# Mutating a minibinder against an EthD domain-containing protein

The target is an EthD domain-containing protein with this sequence: MYKLIATWSAPPAAQLDEFERHYESVHAPAAAKVPHLRRIVLTRTADGLEGGRPGFHRVAEMLFDSPEALAESSRSDEWAAMRADAGEMVERFGVDLTVALGWETELPLGS

The starting minibinder has this sequence: SEYTMEEAILDYYGDKSSPEAKEAAKEAAANAEEYIDENGNEMAVADFGGIRYTLVKTDKGWFVISLKAQ

This is the structural model for those sequences.
């Protein structure tokens, strides 16, 4: 499957609770409404590897059947609303957003 | 048609139909710093509305790959 990966930096500590409320109640639901979306997976990071600081605070993975399905979805009103909310979050919470696209490859695990 | 820097930036702005927003985005795109990265990709950095946008050029035009609050 083809996916969009969005990574978010941590907001200042004083805004963390407000960031999380907005992300969970506004942004993530907006992302879940885009057409052709097959799966969305949301991660809030805890610790970095071996107790270090994590490289990002929130990650979203949005899965589509193909680059063409993602491209069609990206032209929707729902996607436009999601993008506009993302821009507002960057400005309001002082966070960084990075977006990447790519093919998911799943390795089979032993039985 | 190829996606422009102005269009890519405005997608993250709530009122992208505003004539003021369109003119400001055109100015931001015109003032963007363009460079070639270490892998040969055409890149741009533009400032608009208190956000620093990093864009990459593809065969389908310009696309935002990061937003950083200023």

All structures and changes in binding described here are computational predictions, and none has been checked by experiment.

## Round 1: Leu67Pro and Lys68Gln

Both mutations fall in the binder's fourth strand. Leu67 rests against target Val90 and Leu97 and forms a backbone hydrogen bond with the latter, while Lys68 lies against target Asp96. Predicted affinity decreases sharply, so the starting sequence remains the working design.

The variant cannot be placed reliably on the target. Proline lacks an amide hydrogen and fits poorly in a strand, which makes it a plausible cause, but its effect cannot be separated from that of Gln68.

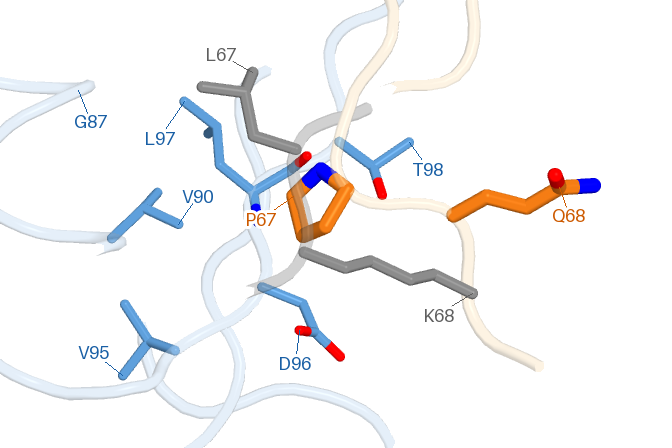
Leu67Pro and Lys68Gln are overlaid on the earlier pose, with old side chains gray, new ones orange and target residues, including Val90, Asp96 and Leu97, blue. Each close-up shows one of several predicted models, with close polar atoms joined by dashes; the text follows the consensus of the predictions, so the two can differ.

## Round 2: Ser66Thr

Ser66, on the same binder strand, sits against target Thr98. With threonine in its place, predicted affinity is essentially unchanged, and serine stays.

Thr66 only grazes target Leu97 and Thr98. It keeps the hydroxyl and adds a methyl group, which apparently finds little to grip.

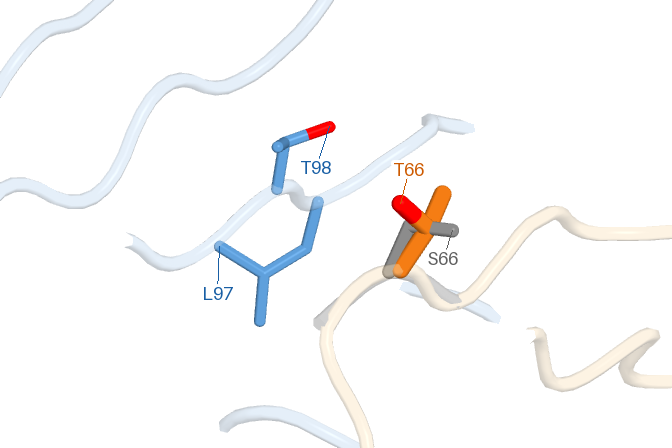
Ser66Thr is shown beside target Leu97 and Thr98.

## Round 3: Ser66Ile and Leu67Phe

Larger hydrophobic side chains replace binder Ser66, which touches target Thr98, and Leu67, which touches target Val90 and Leu97. The variant is predicted to bind far worse and is dropped.

No dependable bound arrangement emerges. A rigid phenyl ring may not fit where leucine does, although the isoleucine could also be responsible.

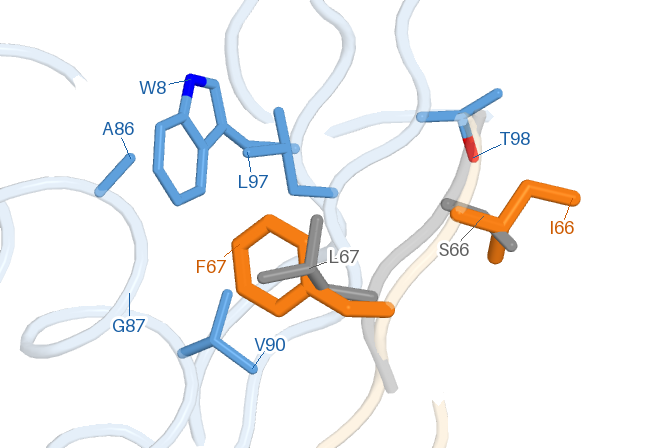
Ser66Ile and Leu67Phe are overlaid on the earlier pose, near target Trp8, Val90, Leu97 and Thr98.

## Round 4: Ser66Asp

This mutation puts a negative charge where binder Ser66 meets target Thr98. It comes out behind in the prediction, and the working design keeps serine.

The variant's placement is too uncertain to assign contacts. Since threonine is tolerated here, charge may be the difficulty: a carboxylate is costly to shield from water, and the facing target strand already carries Asp96.

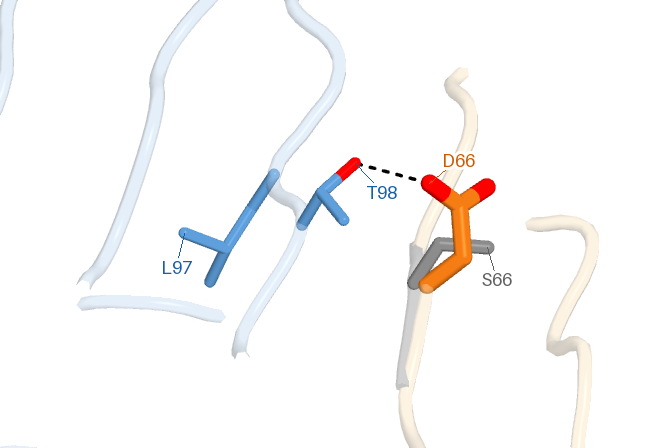
Ser66Asp appears with target Leu97 and Thr98.

## Round 5: Tyr12Thr and Lys68Arg

Tyr12, in the binder's first helix, lies across target Arg83, Ala86 and Gly87, while binder Lys68 contacts target Asp96. Together the mutations are computed to be unfavorable, and neither is kept.

The prediction does not settle on a binding mode. Arginine preserves the positive charge, whereas threonine gives up a broad ring suited to covering the target's small helical residues. That makes Tyr12Thr the likelier cause, though it is not tested alone.

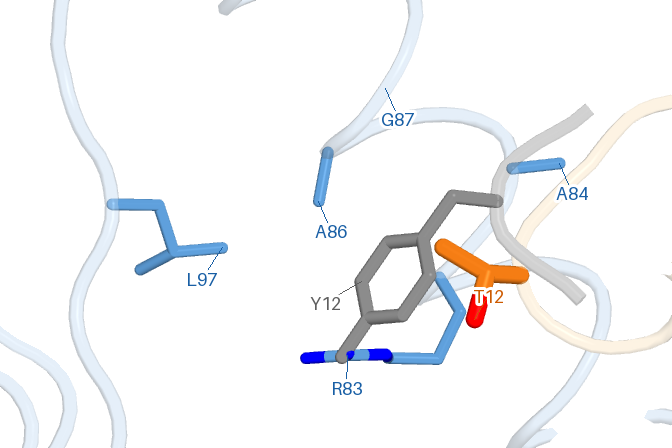
Tyr12Thr is shown with target residues including Arg83, Ala86 and Gly87.

## Round 6: Tyr13Met and Lys60Ser

Neither Tyr13, in the binder's first helix, nor Lys60, in a binder loop, touches the target consistently. The double mutant comes out about level in the prediction and is not adopted.

Met13 brushes target Ala84, and Ser60 finds no lasting partner. The interface seems to gain and lose very little.

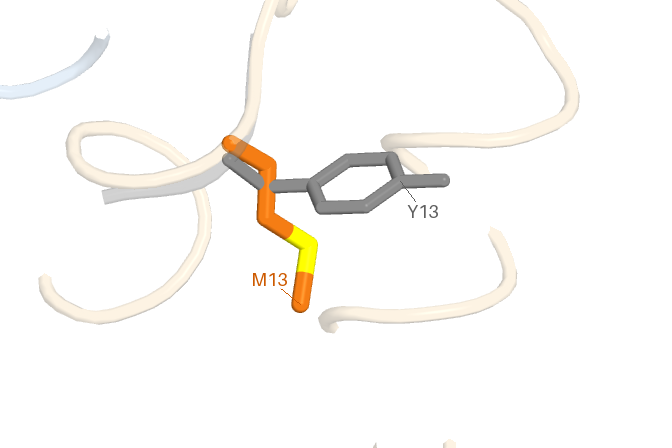
Tyr13Met is shown with no target residue near enough to draw.

## Round 7: Asp11Glu and Tyr12Arg

Binder Asp11 forms a salt bridge with target Arg83, and neighboring Tyr12 covers target Arg83, Ala86 and Gly87. Changing both brings a large decrease in predicted affinity, so the original residues stay.

There is no trustworthy pose to inspect. Arg12 would bring a positive charge toward target Arg83, and the longer Glu11 could misalign the salt bridge. Either or both might contribute.

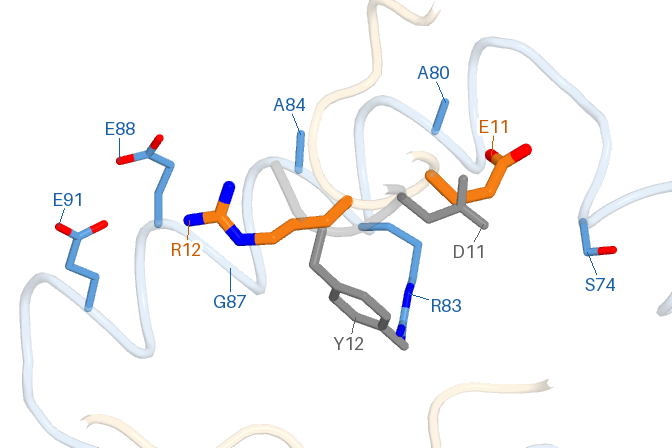
Asp11Glu and Tyr12Arg appear with target residues including Arg83, Ala84 and Gly87.

## Round 8: Ile51Met

Ile51, in the binder's third strand, nestles against target Val90 and Glu91. The methionine variant is predicted to bind much worse and is set aside.

Its position on the target is poorly defined. Both side chains are hydrophobic, so shape probably matters: branched isoleucine offers a compact surface that flexible methionine may not reproduce.

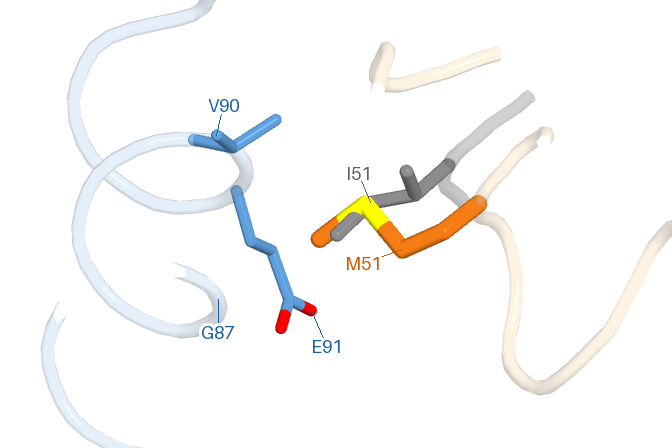
Ile51Met is shown near target Gly87, Val90 and Glu91.

## Round 9: Ala8Leu and Gly49Asn

Ala8, in the binder's first helix, has no persistent target contact, and binder loop residue Gly49 just reaches target Glu91. Predicted affinity increases greatly, and the double mutant becomes the working design.

Leu8 lightly touches target Arg83, and Asn49 still only skims target Glu91. More happens elsewhere. Binder Tyr3 gains hydrogen bonds to target Arg83 and the backbone of target Ser74, and binder Asp11 gains a backbone hydrogen bond with target Ala84, while binder Ser66 loses its packing against target Thr98. The benefit may therefore come from a reseating of the binder, though this round alone cannot assign it to either mutation.

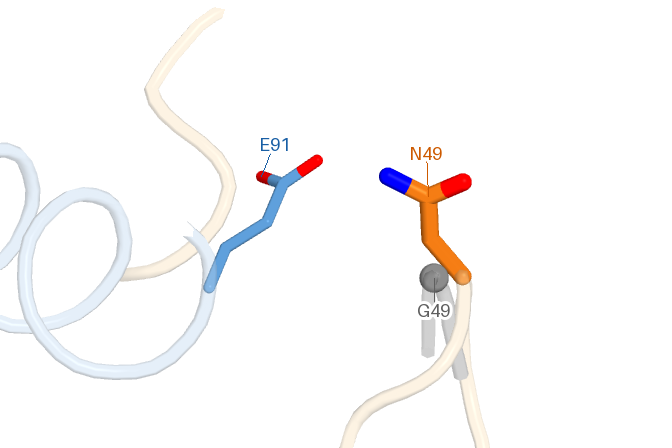
Gly49Asn is shown beside target Glu91.

## Round 10: Tyr3Arg

Tyr3, in the binder's N-terminal loop, leans on target Arg75 and Arg83 and hydrogen-bonds to target Ser74 and Arg83. Arginine here is computed to be strongly unfavorable, so tyrosine is retained.

Arg3 places its positive charge close to target Arg83, and the backbone bond between binder Asp11 and target Ala84 disappears. Repulsion probably compounds the loss of tyrosine's ring and hydroxyl.

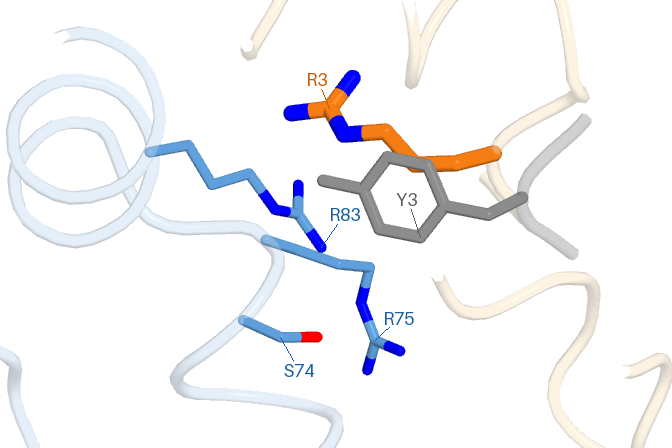
Tyr3Arg appears among target Ser74, Arg75 and Arg83.

## Round 11: Lys60Asp

This mutation reverses the charge of binder loop residue Lys60, which has no stable partner on the target. The variant is predicted to bind better, and Asp60 joins the working design.

Asp60 forms a salt bridge with target Arg75. Serine at this position, alongside Tyr13Met, makes little difference in round 6, so the gain likely comes from adding the acid more than from removing the lysine.

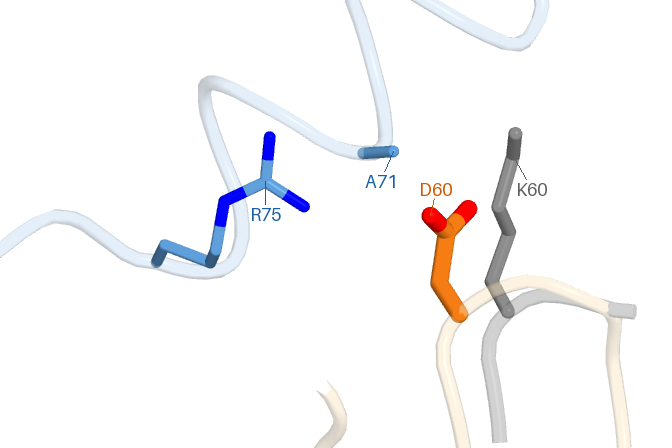
Lys60Asp is shown with target Ala71 and Arg75.

## Round 12: Asn49Gly

Binder Asn49, in glancing contact with target Glu91, returns to glycine. Predicted affinity holds about steady, and the working design keeps Asn49.

Gly49 makes no regular contact, while binder Lys16 picks up a salt bridge with target Glu91. Asparagine thus seems dispensable, pointing to Ala8Leu as the main contributor in round 9, although the new bridge could be masking a loss.

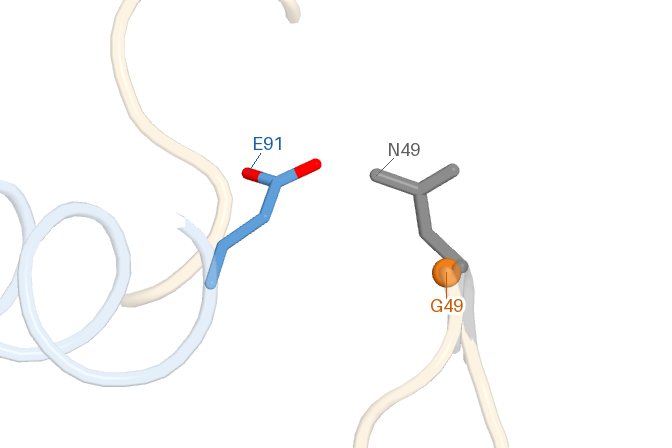
Asn49Gly appears next to target Glu91.

## Round 13: Lys68Glu

An acid replaces Lys68, which lies against target Asp96 from the binder's fourth strand. The variant comes out far behind in the prediction and is discarded.

Glu68 still contacts target Asp96, so negative charges now sit together, a likely source of repulsion. Elsewhere, binder Tyr3 loses its packing against target Arg75.

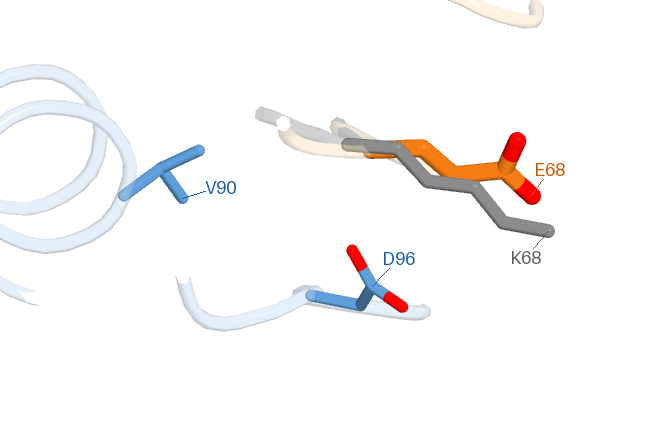
Lys68Glu is shown with target Val90 and Asp96.

## Round 14: Val64Ala

Val64, also in the binder's fourth strand, makes only marginal contact with target Val99. Trimming it to alanine increases predicted affinity, and the mutation is carried forward.

Ala64 touches target Val99 just as lightly. Binder Leu8 now packs against target Arg83, while binder Leu67 no longer packs against target Leu97. The smaller side chain may let the binder settle differently, but these contacts do not clearly explain the gain.

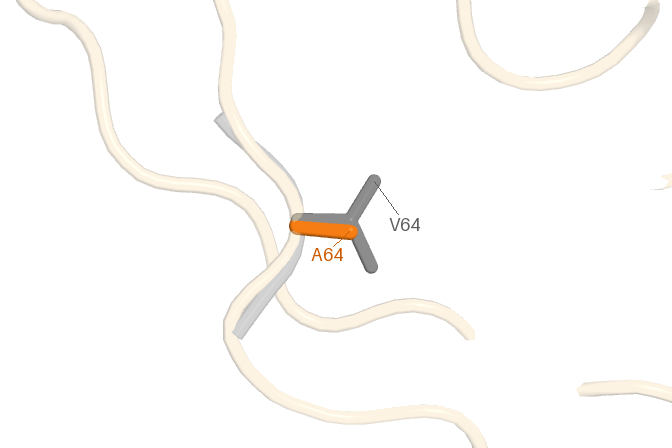
Val64Ala is shown without target residues, as none lies close enough to draw.

## Round 15: Lys68Glu

The charge reversal at binder Lys68, beside target Asp96, is now made in the design containing Ala64. It is computed to be highly unfavorable, and lysine remains.

This time Glu68 has no sustained target contact, and binder Tyr3 again loses its packing against target Arg75. Both results fit the idea that an acid is poorly suited to a position facing target Asp96.

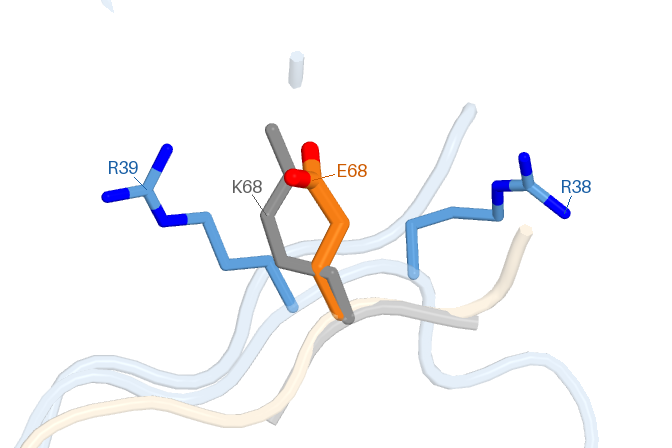
Lys68Glu is shown with the old binder overlaid on the new pose, near target Arg38 and Arg39.

## Round 16: Ile65Lys

Ile65, in the binder's fourth strand, pairs with target Val99 through a backbone hydrogen bond. The lysine variant is predicted to bind about equally well, so the working design stays as it is.

Lys65 keeps the same bond. Because that interaction uses main-chain atoms, it can plausibly survive a very different side chain.

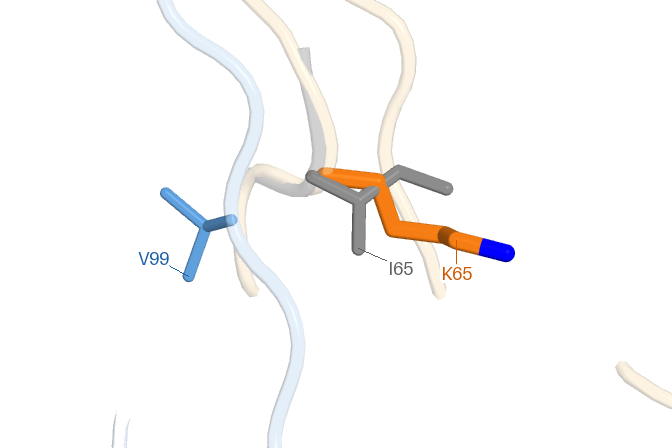
Ile65Lys appears beside target Val99.

## What this target wants from a binder

The best design is the one from round 14, which carries Ala8Leu, Gly49Asn, Lys60Asp and Val64Ala. It is predicted to bind far better than the starting design, and its interface is modelled with confidence.

Its sequence is: SEYTMEELILDYYGDKSSPEAKEAAKEAAANAEEYIDENGNEMAVADFNGIRYTLVKTDDGWFAISLKAQ

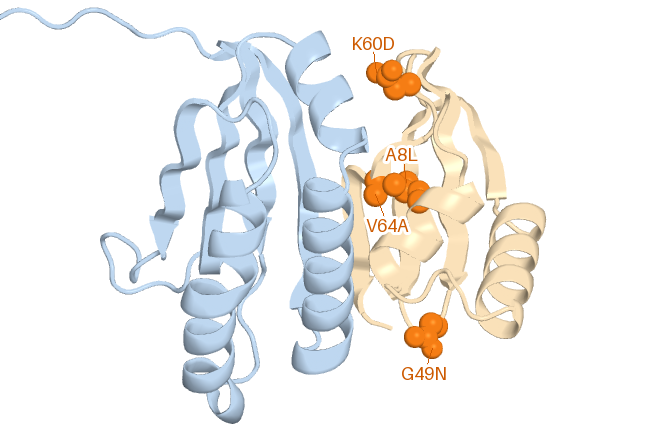
The final complex has the target in pale blue and the binder in pale orange, with side chains that differ from the start as orange spheres.

The predictions favor a binder strand that pairs with the target's own, joining the backbones of binder positions 65 and 67 to target Val99 and Leu97. Hydrophobic side chains flank this pairing, with binder Phe63 against target Val99 and Leu101, and binder Ile51 and Leu67 against target Val90. Position 51 prefers branched isoleucine to methionine, and position 67 is safest as leucine, although proline and phenylalanine appear only in double mutants. Position 66 accepts serine or threonine, and lysine suits position 68 beside target Asp96. Acids are best avoided at both.

Around target Arg75 and Arg83, the predictions favor acidic and aromatic partners. Binder Asp11 and Asp60 supply salt bridges, Tyr3 and Tyr12 offer broad rings, and Leu8 adds nonpolar packing. Designs that trade either tyrosine for arginine come out far behind in the prediction, though only position 3 is tested alone.

Binder positions 13, 49 and 65 tolerate the substitutions tried. At position 64, which hardly meets the target, the predictions favor the smaller alanine over valine.